The target was a ChlI/MoxR AAA lid domain-containing protein, represented by this sequence: MAAVHLEEKVLDYVVELGFATREPTAYGMEDLEDLIEFGTSPRATIFLARTSRARAYVQGRDFVMPDDVKAMAPLVLRHRLRTTYEADARGIDADEIMRRVLAAVPAP

Its site was mostly helical, with hydrophobic side chains among acidic residues and arginines. The minibinder met it with two helices and their connecting loop, and began as: SDREEALAKIEKEVKVAIKSRDDRKALQKEQKNDPELDPDSEERKMNAKMYKKKGKQQEKILKEKLEERRRIQ

Predicted starting complex, target first:
């Protein structure tokens, strides 16, 4: 049980971010398709939801805002996706990939 | 031709939709079978609900794409 509310539309956003790392073309990021070898898993999005609630709590709120998810997503997800050799050759790391994902997936 | 371009486009979209569905199914199985995930945790229950919702959306999309392909062929 957590005192911090995570409404359905924000949880949808969390899950969509995870799917965007796995299916970038479906989210309009065809150029990332060759740069991500493995996208995130359910454990990652569950952890993102949990840490977003923790951020809201530390900031004195009893509800999660999309900005909590945006703030935590790079920190949580950069270690839970795997870049390709193509990405390494181009100097594109997980932080850059997450920046593009956050720009492409609309927040509620 | 316009018909050939439309068919090529829809074939690609069908393949993407099938891959997305299969990946989501694998992720649902992974979540269900993960011994480190507490089945009673609120976040895990909420995440599972969203995967179920996503699955319904994916099946609808795939059905629509298959029907579209049939009309073009």

All structures and outcomes here came from computation, not measurement. Each candidate was made from, and compared with, the best design so far, called the incumbent.

The first candidate changed Asp34 to Gln and Glu36 to Lys in the binder's loop, where both acids formed salt bridges with target Arg43. Introducing the pair greatly decreased predicted affinity. No reliable pose emerged; removing both negative charges and adding a positive one probably disfavored the arginine's approach.

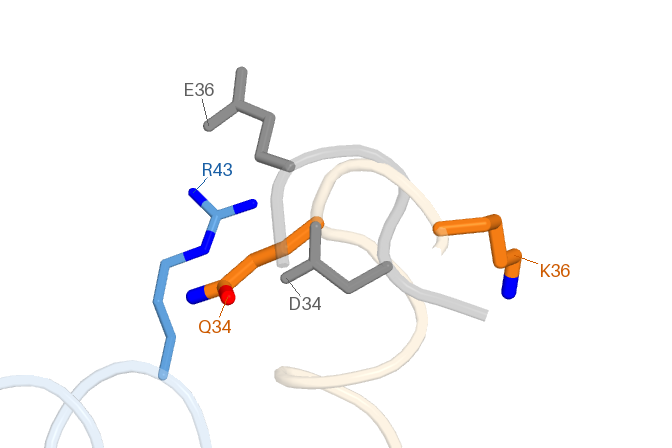
Asp34 to Gln and Glu36 to Lys, overlaid on the earlier pose near target Arg43, with old side chains gray, new ones orange and target residues blue. Throughout, dashed lines are the polar contacts of just the one model drawn; the text goes by what most predictions agree on, which may be fewer bonds.

Next came Arg44 to Leu in the second helix, where the arginine rested against target Ile46. The binding outlook was likely positive, and this became the incumbent. Leucine kept that contact, plausibly giving the isoleucine a better, nonpolar partner, while binder Glu30 gained packing against target Pro42.

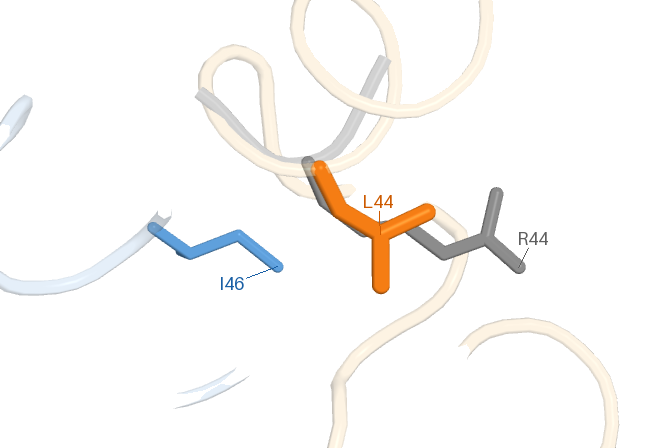
Arg44 to Leu beside target Ile46.

Met50 to Leu altered a second-helix residue nestled among target Glu8, Leu11, Asp12 and Val15. In predicted binding, it was a large step backward. The binder could not be placed confidently, suggesting that branched leucine could not reproduce flexible methionine's fit.

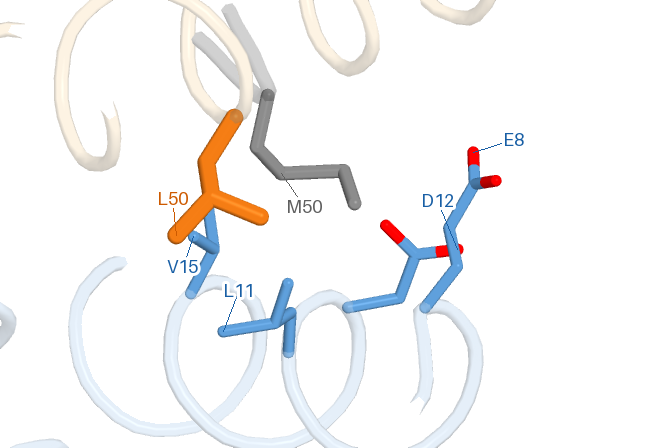
Met50 to Leu among target Glu8, Leu11, Asp12 and Val15.

Glu30 to Ile replaced a first-helix acid that paired with target Arg22 and touched Pro42. Introducing it sharply lowered predicted affinity. Isoleucine made no lasting contact, and binder Asp23 lost packing too, so the salt bridge may have steadied this stretch.

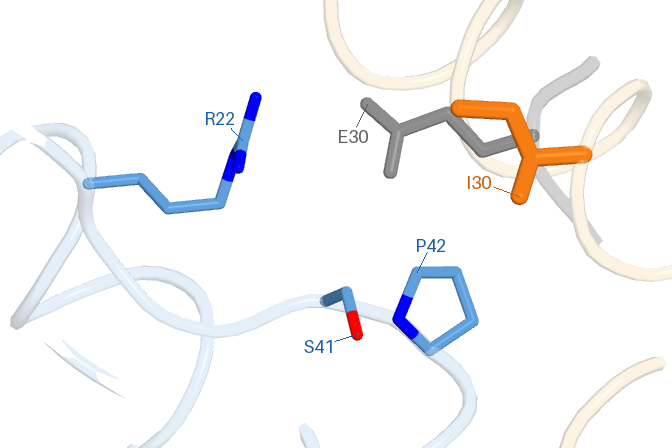
Glu30 to Ile near target Arg22, Ser41 and Pro42.

Glu43 to Trp replaced a second-helix acid bridging target Arg50 and Arg53. The computed binding outlook was strongly negative. No dependable pose remained, probably because a bulky neutral ring could not replace the attraction to these arginines.

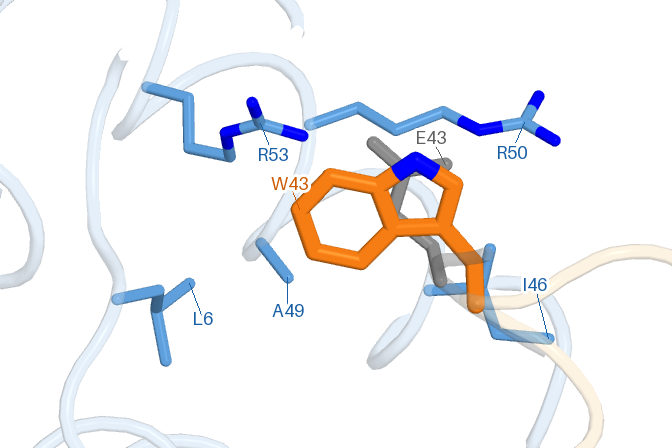
Glu43 to Trp near target Ile46, Arg50 and Arg53.

Met50 to Asp came with Lys54 to Arg. The methionine lay against target Leu11 and Val15, while the lysine, a turn along, paired with target Asp12 and Glu16 and touched Phe19. In predicted binding, the pair fell far behind the incumbent, with no convincing pose. Burying aspartate's charge was a plausible cause, although the changes were not separated.

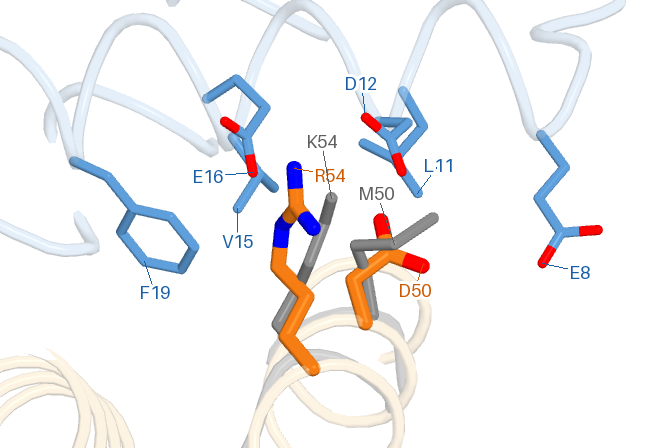
Met50 to Asp and Lys54 to Arg, overlaid on the earlier pose near target Leu11, Asp12, Val15 and Glu16.

Asp34 to Gln was then tried alone, replacing a loop partner of target Arg43. Introducing it greatly reduced expected affinity. Glutamine only grazed the arginine, suggesting that a neutral amide was no substitute for the charge, even with binder Glu36 retained.

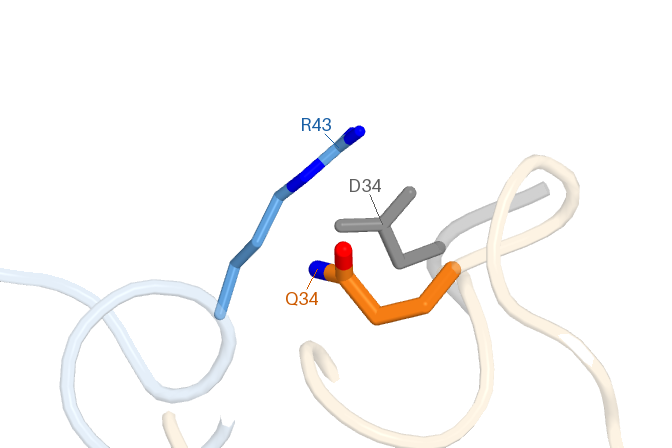
Asp34 to Gln beside target Arg43.

Lys19 to Ser and Asp23 to Gln changed the first helix. The lysine touched target Glu23 and paired with Glu33; the aspartate paired with target Arg22 but sat near the like-charged Glu23. The binding outlook was likely positive, making this the incumbent. Serine hydrogen-bonded to target Glu23, while glutamine hydrogen-bonded to target Arg22 and lay against it and Phe19. Relief of repulsion may have helped, though neither change could be credited alone.

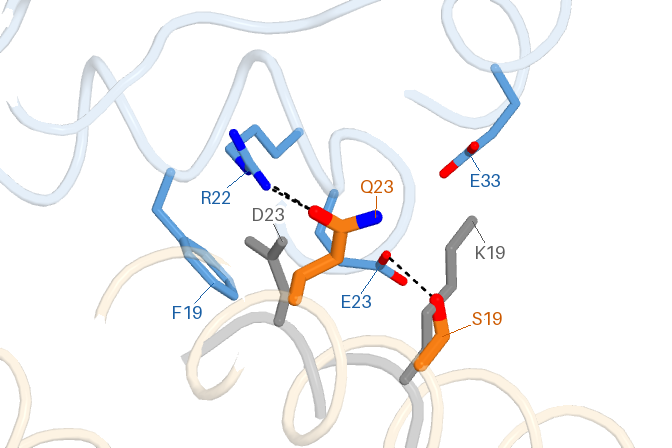
Lys19 to Ser and Asp23 to Gln near target Phe19, Arg22, Glu23 and Glu33.

Lys54 to Glu reversed the charge of a residue that paired with target Glu16 and touched Phe19. In modelled binding, it was a major setback. The binder adopted a different pose, with the glutamate reaching target Arg22, Pro42 and Thr45. Repulsion from target Glu16 probably disfavored the original arrangement.

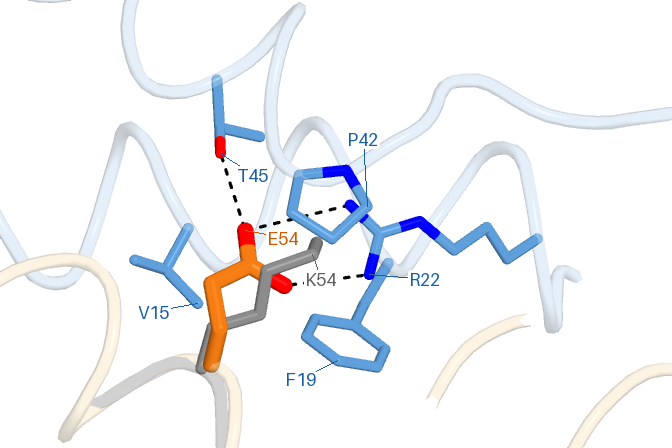
Lys54 to Glu near target Arg22, Pro42 and Thr45, with the old binder overlaid on the new pose.

Leu27 to Asp altered a first-helix residue seated against target Phe19, Arg22, Ser41 and Pro42. Introducing it cut predicted affinity severely. No trustworthy pose emerged; despite the nearby arginine, a short charged side chain presumably suited the nonpolar rings poorly.

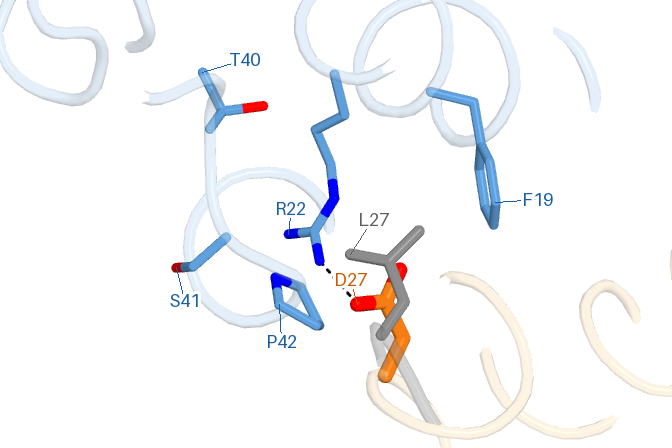
Leu27 to Asp among target Phe19, Arg22, Ser41 and Pro42.

Glu43 to Leu revisited the acid bridging target Arg50 and Arg53, which now also touched Ile46. The predicted outlook was very poor. Like tryptophan, leucine gave no reliable placement, pointing to lost charge more than excess bulk.

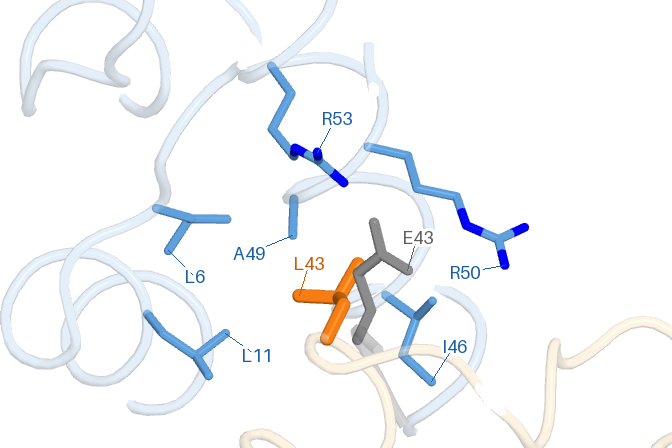
Glu43 to Leu near target Ile46, Arg50 and Arg53.

Ser20 to Lys and Leu27 to Tyr changed first-helix residues that both touched target Phe19. In predicted binding, they were a long step backward. Lysine met target Ala26 instead, while tyrosine kept leucine's partners and added hydrogen bonds to target Thr45 and the Ser41 backbone. Packing shifted elsewhere, but the contacts did not clearly explain the decline.

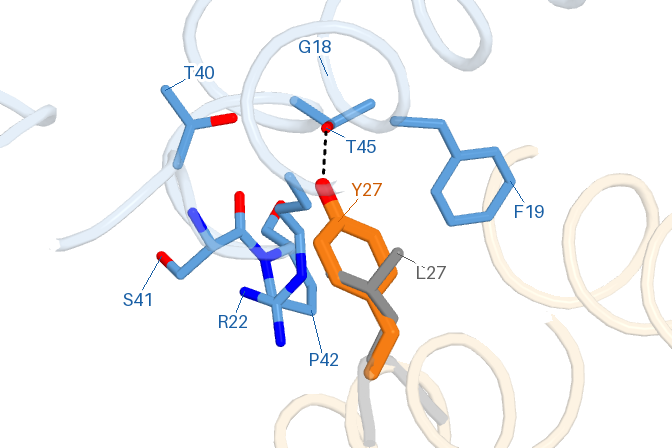
Leu27 to Tyr near target Phe19, Ser41, Pro42 and Thr45.

Glu43 to His and Leu44 to Met replaced the partner of target Arg50 and Arg53 and its neighbor on target Ile46. Introducing both greatly weakened predicted binding and left the pose uncertain. Losing the acid again offered an explanation, although methionine's share was unknown.

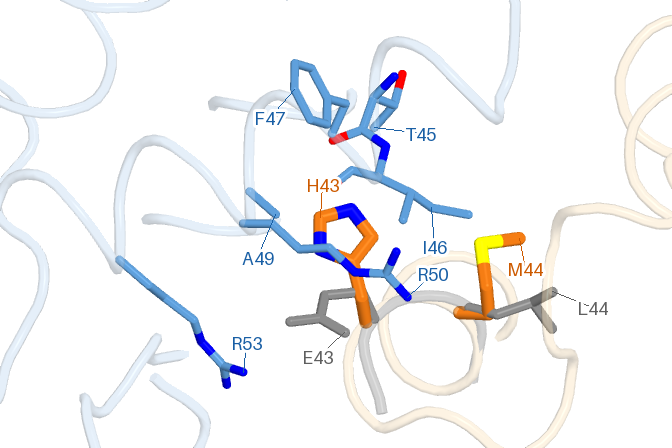
Glu43 to His and Leu44 to Met, overlaid on the earlier pose near target Ile46, Arg50 and Arg53.

Leu37 to Val shortened a loop residue lying against target Arg43 and Ile46. The computed outlook was strongly negative. Valine kept both partners, but packing was lost between binder Gln23 and target Arg22, and between binder Tyr51 and target Pro42. The shorter side chain may have altered the binder's seating.

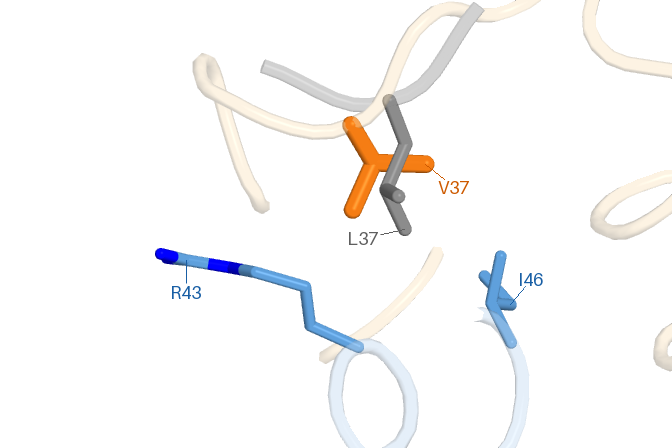
Leu37 to Val beside target Arg43 and Ile46.

Leu44 to Tyr put an aromatic ring where leucine touched target Ile46. In predicted binding, it was an improvement, and it became the incumbent. Tyrosine kept the same partner, while binder Glu43 lost its contact there. The broader ring perhaps covered the isoleucine better, though the contacts alone did not establish why.

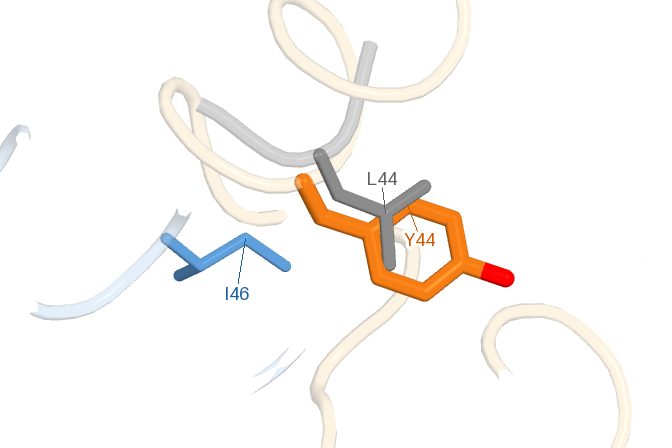
Leu44 to Tyr beside target Ile46.

Ser19 to Arg and Tyr44 to Lys replaced a hydrogen-bond partner of target Glu23 and the ring on target Ile46. Introducing them decreased predicted affinity. Arginine formed salt bridges with target Glu23 and Glu33, but lysine scarcely reached Ile46, and binder Asn47 lost its contact there too. Poorer packing may have outweighed the new charge pairs.

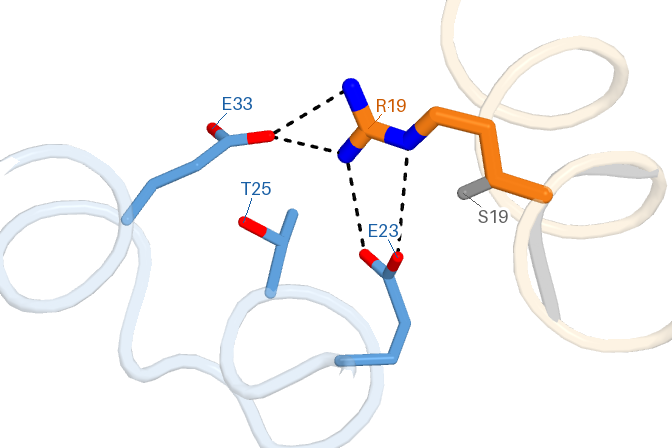
Ser19 to Arg near target Glu23, Thr25 and Glu33.

Lys12 to Glu and Gln31 to Phe changed the first helix, where the lysine paired with target Glu30 and the glutamine touched target Pro42. The predicted outlook was far worse than the incumbent's. Phenylalanine met target Pro42 and Ile46, but the new glutamate found no steady partner. Charge reversal was a plausible cause, though it was not tested alone.

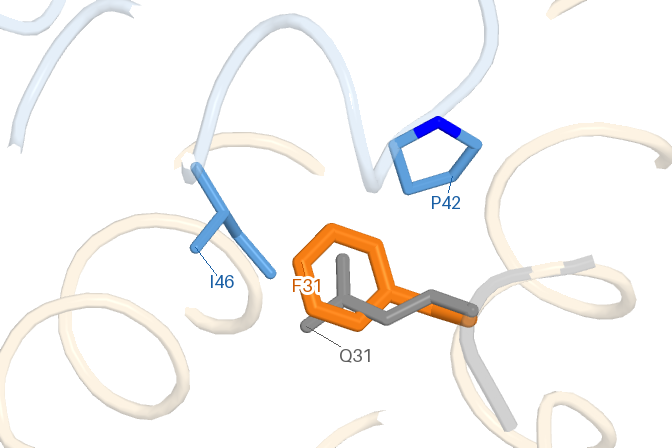
Gln31 to Phe beside target Pro42 and Ile46.

Asp34 to Gln was tried on the current incumbent, whose aspartate both lay against and paired with target Arg43. In predicted binding, it was a large step backward. This time no dependable pose emerged, suggesting that the intervening changes had not made the salt bridge dispensable.

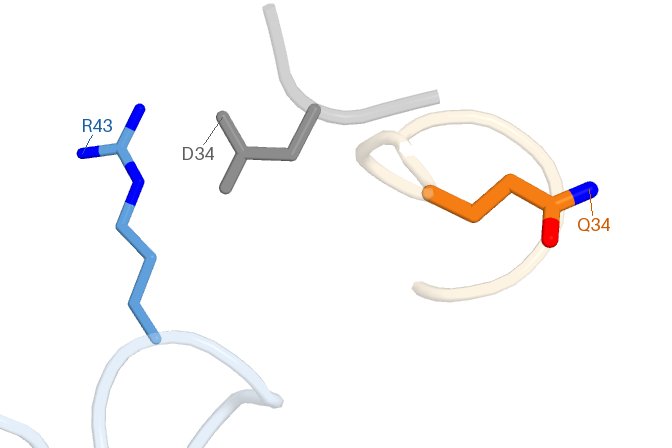
Asp34 to Gln, overlaid on the earlier pose beside target Arg43.

The best design overall carried Lys19 to Ser, Asp23 to Gln and Arg44 to Tyr, the last by way of leucine. It had a confidently modelled interface and ranked far above the start in predicted binding. Its sequence was: SDREEALAKIEKEVKVAISSRDQRKALQKEQKNDPELDPDSEEYKMNAKMYKKKGKQQEKILKEKLEERRRIQ

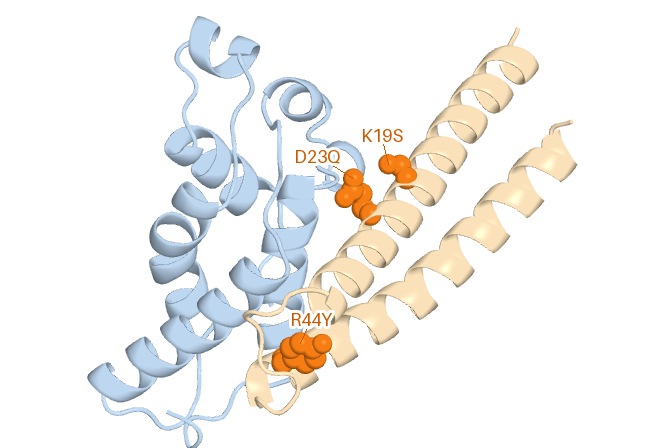
The final complex, with the target pale blue, the binder pale orange and side chains differing from the start as orange spheres.

The predictions favored a closely fitted hydrophobic center: binder Leu27 against target Phe19 and Pro42, binder Met50 against target Leu11 and Val15, and binder Leu37 and Tyr44 against target Ile46. At binder position 44, tyrosine ranked above leucine, and leucine above arginine. Neutral, polar Ser19 and Gln23 on the binder were favored as a pair beside target Arg22 and Glu23.

Around that center, the predictions favored complementary charges: binder acids at 30 for target Arg22, at 34 for target Arg43 and at 43 for target Arg50 and Arg53, with lysine at 54 for target Glu16 and, less certainly, at 12 for target Glu30. They argued against neutralizing or reversing those charges, putting acids into the hydrophobic center, or assuming that similar nonpolar side chains were interchangeable.